Interviewer: What surface does this 79-residue minibinder cover on its target, a bacterial MaoC-like domain-containing protein?

The target sequence is: MKQTDQRPGWRDYPQKYWQQVEDGEQLPGLELPIDYKRIVLNAASTWDWFPGHHNPEYARAQGQENIYASTILFHGVVDRLVTDWAGPRAFIVRRGIRMQQSVYPGDTLSAQGQVTRRYRDDAGSALADIEIELRTERGVCVPATVTARLPEQGDVE

The starting binder is: SEARERAIARAAELAEKYPEYLDFPFDPDDLTEEGLARATSVAVNLYHAKRANPDLPEEMRDDIVDALALVMRAWLVDL

Structure prediction before any mutation:
Amino acid sequence: MKQTDQRPGWRDYPQKYWQQVEDGEQLPGLELPIDYKRIVLNAASTWDWFPGHHNPEYARAQGQENIYASTILFHGVVDRLVTDWAGPRAFIVRRGIRMQQSVYPGDTLSAQGQVTRRYRDDAGSALADIEIELRTERGVCVPATVTARLPEQGDVE
Amino acid sequence: SEARERAIARAAELAEKYPEYLDFPFDPDDLTEEGLARATSVAVNLYHAKRANPDLPEEMRDDIVDALALVMRAWLVDL
């Protein structure tokens, strides 16, 4: 028997269709332990050598508790929260975040999201607005919003 | 771990070889994750210095590449 095309994972991942979305729906939450490794590797992956992400003395001289996570980490967590819920055919049309508190080694970053409305825009696009909070034990660190476009039941590919 | 010890030892050698580019103290006996972050910062400080002054010796570029490879390996395999 011949293996023709084995595309890992994504074909079997659950897909949310626009008709299935309800106002007020909670997204599955996620938790991410934040350690030195994650902070430094995240900075390295974007070639972001700002010293606050890897030099503890620099960070403390700035008034930070320790080295701290780059903003791009938070964008990734927000996108992951949404796409884990929405499935691989969803598209993030817009995202916005605000930075309220830094995140340090030893923190656990939790993400919670709720659909605020399901609607069509003027162009007929099938959308969902989602309100998101990233939190640590110190409270909300990154309030965020997302607008996602979702496939509709009966759409091809 | 062995990878972490190697990376920190290499950073200590470079801290002694290029002391003018360190703006923080380096303790080669600190084998914690914070110590590895400081070792990473040694390599990065040299990277910034070489970028700002391209006329510095090519040996320094080789030292930077070696140190960065060691710290990144240590971060990736360190349990």

Designer: It covers a patch of helices and loops bearing aromatic, aliphatic, polar and charged side chains. All the structures and binding outcomes here are computed, and none is measured.

Interviewer: Call the best design so far the parent. Would the mutant with p.Ser41Thr and p.Val65Arg be expected to bind less well than the start?

Designer: No, better binding is expected, and both replacements carry forward. In binder helix 2, Thr41 keeps serine's hydrogen bonds to target His54, loses one to the Asn55 backbone, and now packs against both residues. Its extra methyl may improve the fit. Position 65, in helix 3, makes no lasting contact either way, but the credit cannot be assigned.

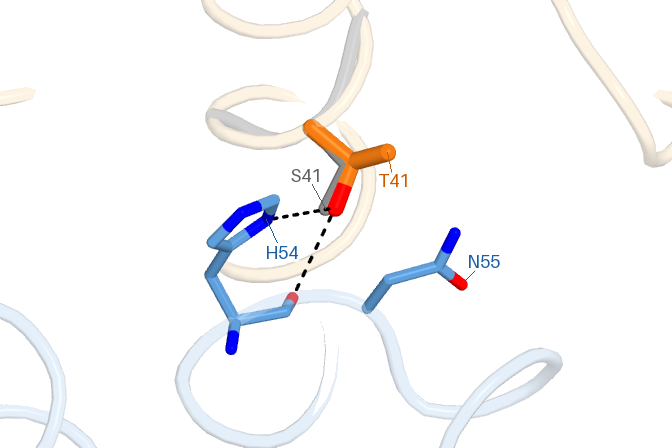
Binder p.Ser41Thr beside target His54 and Asn55, with the old side chain gray, the new one orange and target residues blue. Dashes in these pictures mark polar contacts in a single prediction; some don't hold up in repeat predictions, and the text doesn't count them.

Interviewer: Is the mutant with p.Val44Lys and p.Trp75Met predicted to be a poorer binder than the parent?

Designer: Yes, it is predicted to be far poorer. The parent's Val44 rests against target Trp49 and His54, and its Trp75 against target Tyr36, Lys37, Val40 and Leu41. Burying a charge or losing that broad ring could be costly, but the mutant cannot be placed reliably, so its contacts are unknown.

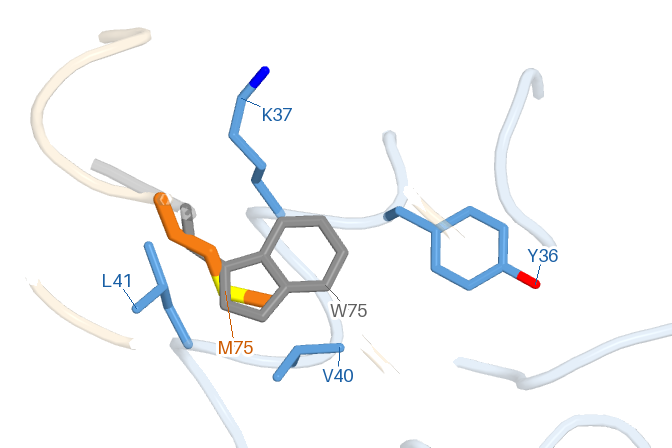
Binder p.Trp75Met with target Tyr36, Lys37, Val40 and Leu41.

Interviewer: Tell me plainly whether p.Val44Ile helps or harms predicted binding.

Designer: Neither, really, in the prediction, so valine stays. Isoleucine meets the same target residues, Trp49 and His54, and its extra carbon apparently adds little.

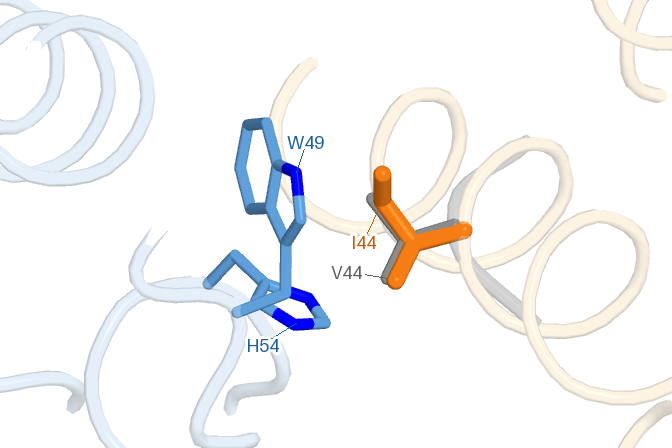
Binder p.Val44Ile with target Trp49 and His54.

Interviewer: Does p.Leu68Phe reduce the binder's modelled hold on the target?

Designer: No, the modelled hold becomes firmer, and this is the new parent. Leucine, in helix 3, only grazes target Trp47, whereas phenylalanine packs against both Trp47 and Trp49. Binder Thr40 also gains contact with Trp49. The larger, flat ring probably suits these tryptophans better.

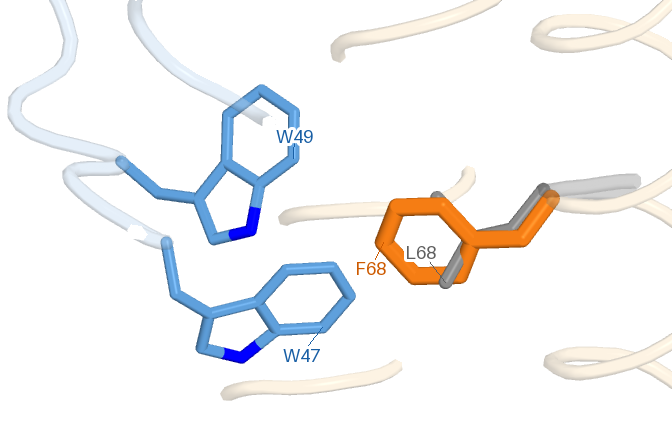
Binder p.Leu68Phe with target Trp47 and Trp49.

Interviewer: Would weaker binding be expected with p.Phe68Thr and p.Leu79Glu?

Designer: Yes, weaker binding is predicted. Threonine loses the packing against target Trp47 and Trp49, and binder Thr40 loses Trp49 too. At the binder's tail, glutamate gives up leucine's faint contact with target Lys37. The missing ring is the likelier cause, though neither replacement is isolated.

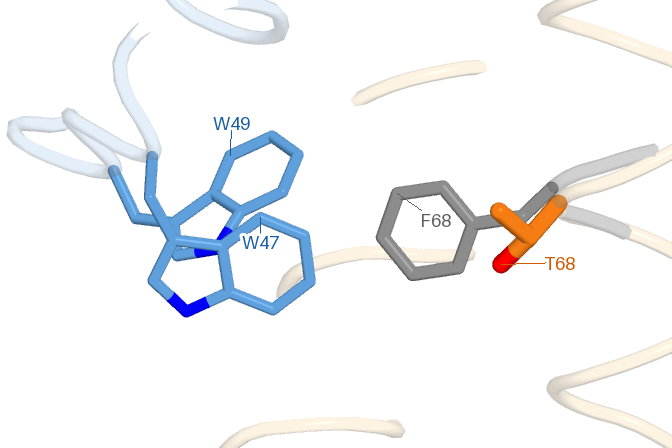
Binder p.Phe68Thr with target Trp47 and Trp49.

Interviewer: Is the mutant with p.Tyr47Leu and p.Phe68Asn a poorer binder, as modelled?

Designer: Yes, far poorer by prediction. Leu47, in binder helix 2, still touches target Trp47 but cannot make tyrosine's hydrogen bond to it. The small, polar Asn68 engages neither target tryptophan. New contacts elsewhere, including binder His48 against target Trp49, apparently fail to compensate.

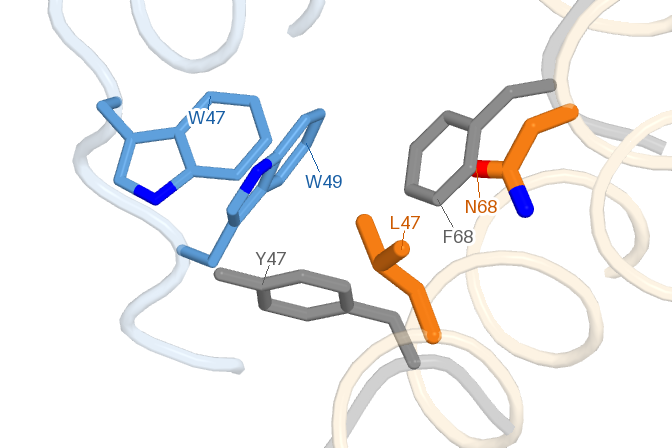
Binder p.Tyr47Leu and p.Phe68Asn with target Trp47 and Trp49.

Interviewer: Tell me plainly whether p.Glu34Tyr with p.Tyr47Phe helps or harms.

Designer: It greatly harms predicted binding. Glu34, in binder helix 2, hydrogen-bonds to target Tyr36 and forms a salt bridge with Arg60. Tyrosine packs there and hydrogen-bonds to Arg60, but loses the charge pairing and the bond to Tyr36. Binder Phe47 still touches target Trp47, without a hydroxyl to bond to it. Either loss could matter.

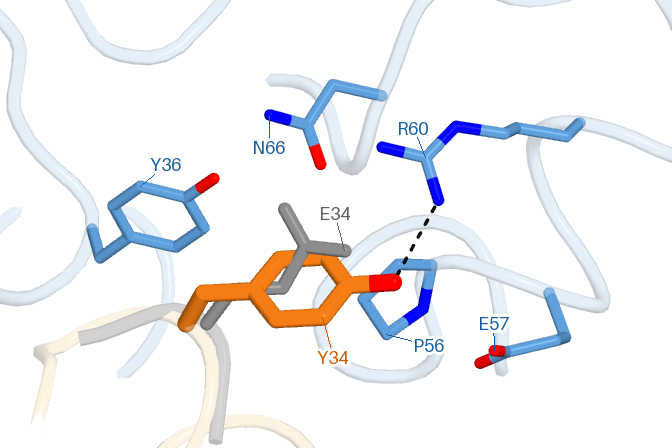
Binder p.Glu34Tyr with target Tyr36, Pro56, Glu57 and Arg60.

Interviewer: Do p.His48Gln and p.Leu79Val reduce the predicted hold?

Designer: No, the computed hold becomes firmer, and both join the parent. Glutamine in helix 2 brushes target Trp49 as histidine does, while valine at the tail loses a marginal contact with target Lys37. These contacts do not explain the gain.

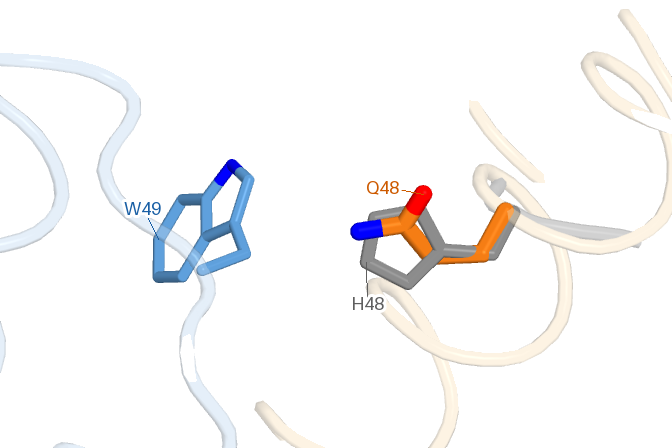
Binder p.His48Gln with target Trp49.

Interviewer: Would weaker binding be expected from p.Glu34Tyr alone?

Designer: Yes, much weaker binding is predicted. Tyrosine hydrogen-bonds to target Glu57 and Arg60, but the salt bridge and the bond to Tyr36 disappear, and binder Arg38 stops packing against Glu57. This replacement is damaging by itself, suggesting that a bulky neutral ring cannot stand in for the carboxylate.

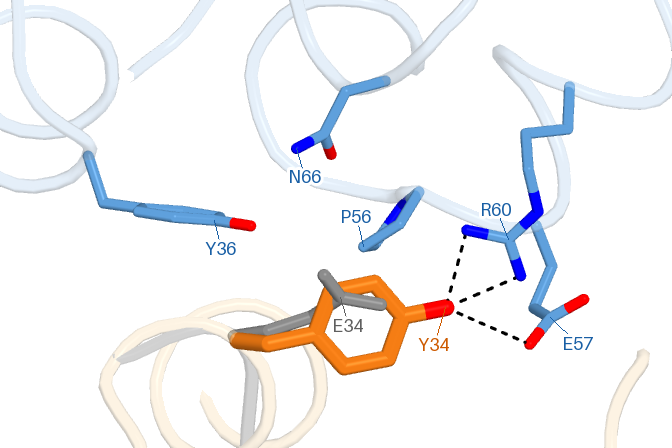
Binder p.Glu34Tyr with target Tyr36, Pro56, Glu57 and Arg60.

Interviewer: Is the mutant with p.Val44Trp and p.Tyr47Ser predicted to be a poorer binder?

Designer: Yes, it is expected to be far poorer. Binder Trp44 keeps valine's target partners, Trp49 and His54, but binder Ser47 and Phe68 both lose target Trp47. Serine is probably too short, and the added tryptophan may crowd its neighbours; the effects cannot be separated.

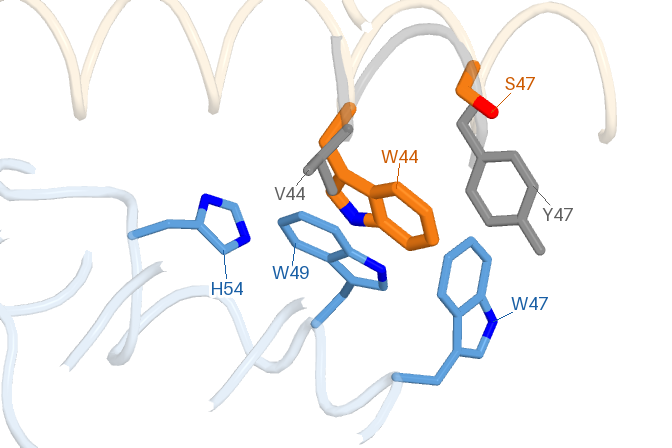
Binder p.Val44Trp and p.Tyr47Ser with target Trp47, Trp49 and His54.

Interviewer: Plainly, does p.Asp66Glu help or harm?

Designer: Neither, as modelled, and the parent stands. This helix 3 position keeps its negative charge and has no stable target contact at either length.

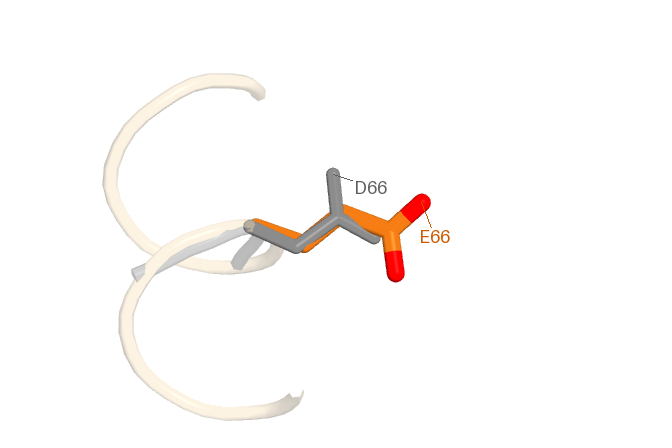
Binder p.Asp66Glu, with no target residue near enough to draw.

Interviewer: Do p.Glu34Asp and p.Ala37Phe loosen the modelled hold?

Designer: Yes, the predicted hold is greatly reduced. Aspartate keeps the charge but loses target Tyr36, Pro56 and Arg60, perhaps for lack of reach. In helix 2, where alanine touches only target Pro56, phenylalanine adds Tyr36, His54 and Ile67, yet binder Phe24 loses target Asn55 and Glu57. The added bulk may shift the binder, so either replacement could be responsible.

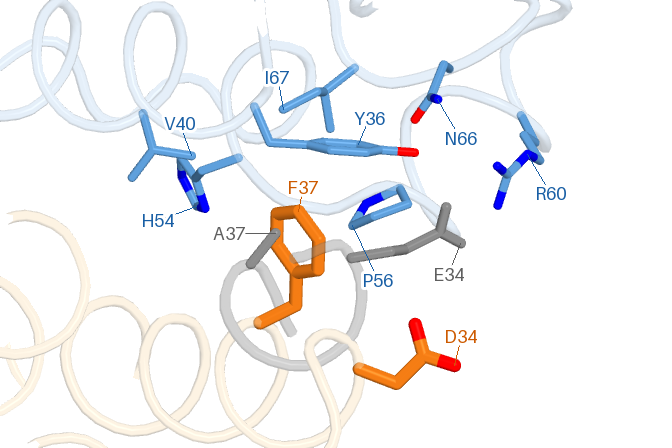
Binder p.Ala37Phe and p.Glu34Asp with target residues including Tyr36, His54, Pro56, Arg60 and Ile67.

Interviewer: Would the p.Val77Leu mutant be expected to bind less well?

Designer: No, comparable binding is expected, and valine stays. Neither side chain at this helix 3 position consistently reaches the target.

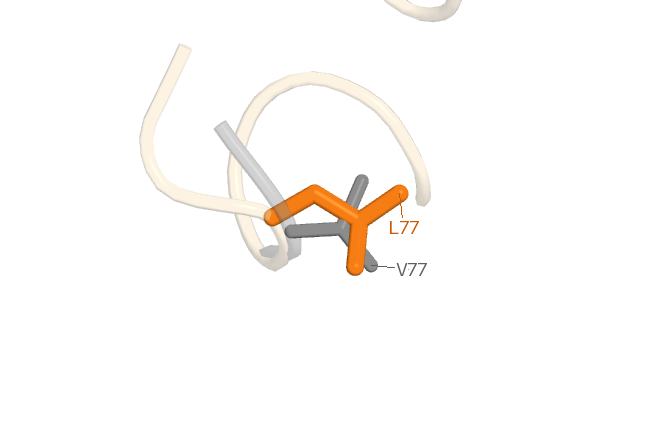
Binder p.Val77Leu, with no target residue near enough to draw.

Interviewer: Is the mutant with p.Arg38Lys and p.Val44Ala a poorer binder, as modelled?

Designer: No, it is predicted to be about equivalent, so the parent remains. In helix 2, lysine preserves arginine's packing against target Pro56 and Glu57 and its salt bridge to Glu57, without sitting close to the positive Arg60. Alanine still touches target Trp49 and His54. Both seem tolerated, although opposing effects could cancel.

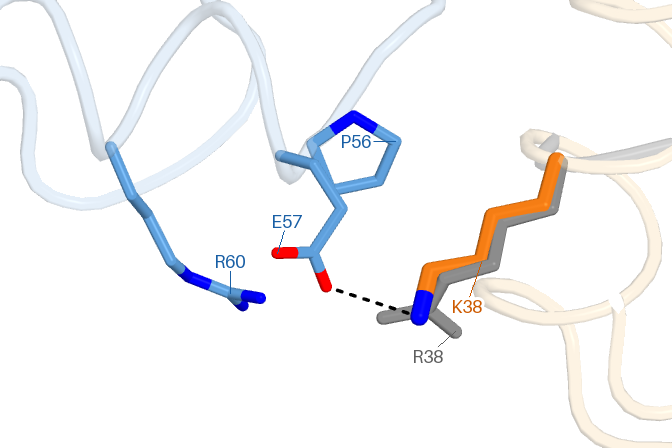
Binder p.Arg38Lys with target Pro56, Glu57 and Arg60.

Interviewer: Tell me plainly whether p.Glu58Asp helps or harms.

Designer: Neither, really, by prediction, so it is not kept. Both acids at this helix 3 site lack a lasting partner on the target.

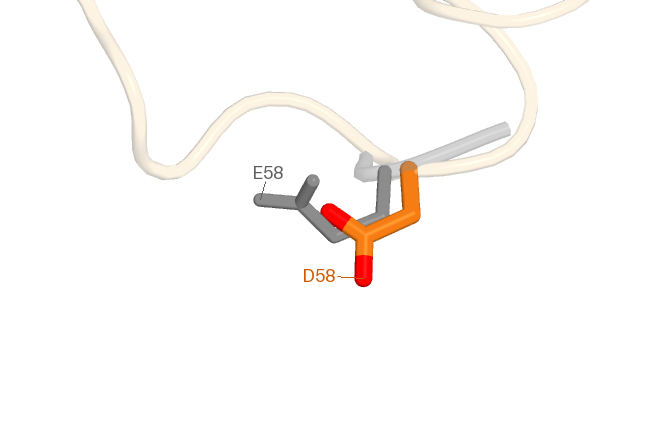
Binder p.Glu58Asp, with no target residue near enough to draw.

Interviewer: Does p.Thr40Leu reduce the predicted hold?

Designer: Yes, the computed hold is sharply reduced. Threonine, in helix 2, lies against target Trp49, while leucine meets target Val40 and His54 instead. Binder Phe24 loses target Asn55, and binder Trp75 loses target Tyr36. The longer side chain seems to disturb the surrounding fit.

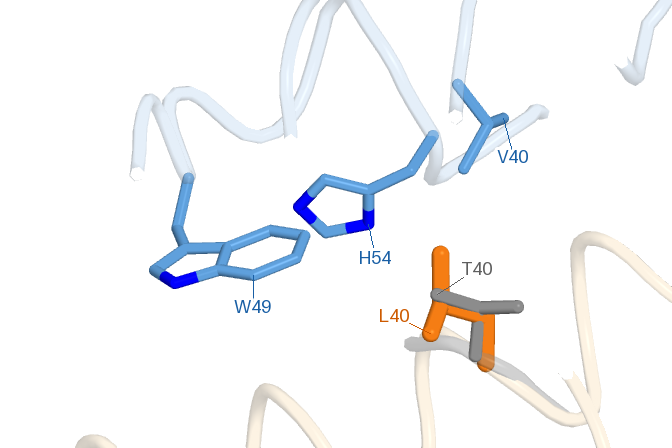
Binder p.Thr40Leu with target Val40, Trp49 and His54.

Interviewer: Would weaker binding be expected with p.Glu34Tyr and p.Phe68Asn?

Designer: Yes, far weaker binding is predicted. No dependable bound arrangement emerges, so I can only infer why: the mutant lacks both the carboxylate that pairs with target Arg60 and the ring that covers target Trp47 and Trp49.

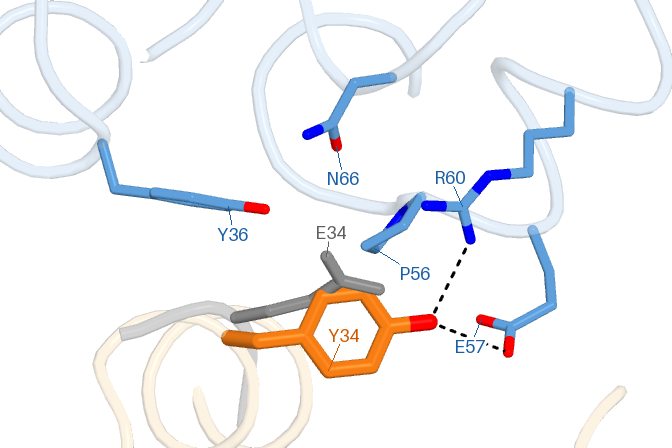
Binder p.Glu34Tyr with target Tyr36, Pro56, Glu57 and Arg60.

Interviewer: Which design comes out best overall?

Designer: The one carrying p.Ser41Thr, p.His48Gln, p.Val65Arg, p.Leu68Phe and p.Leu79Val. It is predicted to bind far better than the start, with a confidently modelled interface.

Its sequence is: SEARERAIARAAELAEKYPEYLDFPFDPDDLTEEGLARATTVAVNLYQAKRANPDLPEEMRDDIRDAFALVMRAWLVDV

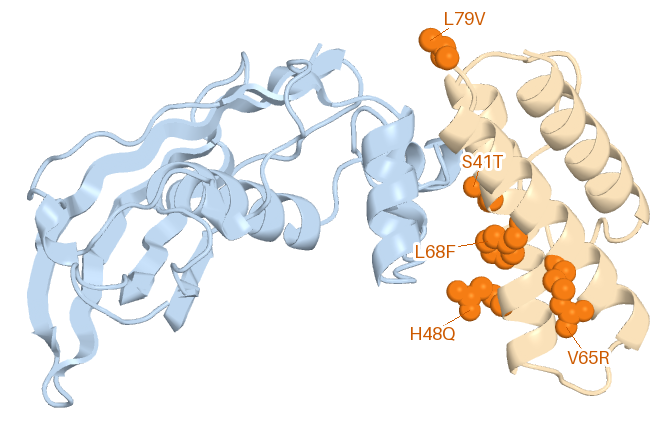
The final complex, with the target pale blue, the binder pale orange and side chains that differ from the start as orange spheres.

Interviewer: What does this target want from a binder?

Designer: The predictions most clearly favor three binder residues: Glu34 pairing with target Arg60 and bonding to Tyr36, aromatic Phe68 against target Trp47 and Trp49, and compact Thr40 beside Trp49.

Evidence from paired replacements is less certain. It favors binder Thr41 against target His54 and Asn55, Tyr47 hydrogen-bonding to target Trp47, and a broad Trp75 across target Tyr36, Lys37, Val40 and Leu41. It also suggests a small residue at binder position 37, a positive one at 38 facing target Glu57, and a small or medium aliphatic one at 44.

The predictions argue against tyrosine at 34 and leucine at 40 and, more tentatively, against a shorter acid at 34, small polar residues at 68, and charge or great bulk at 44. Conservative replacements away from the interface make little predicted difference.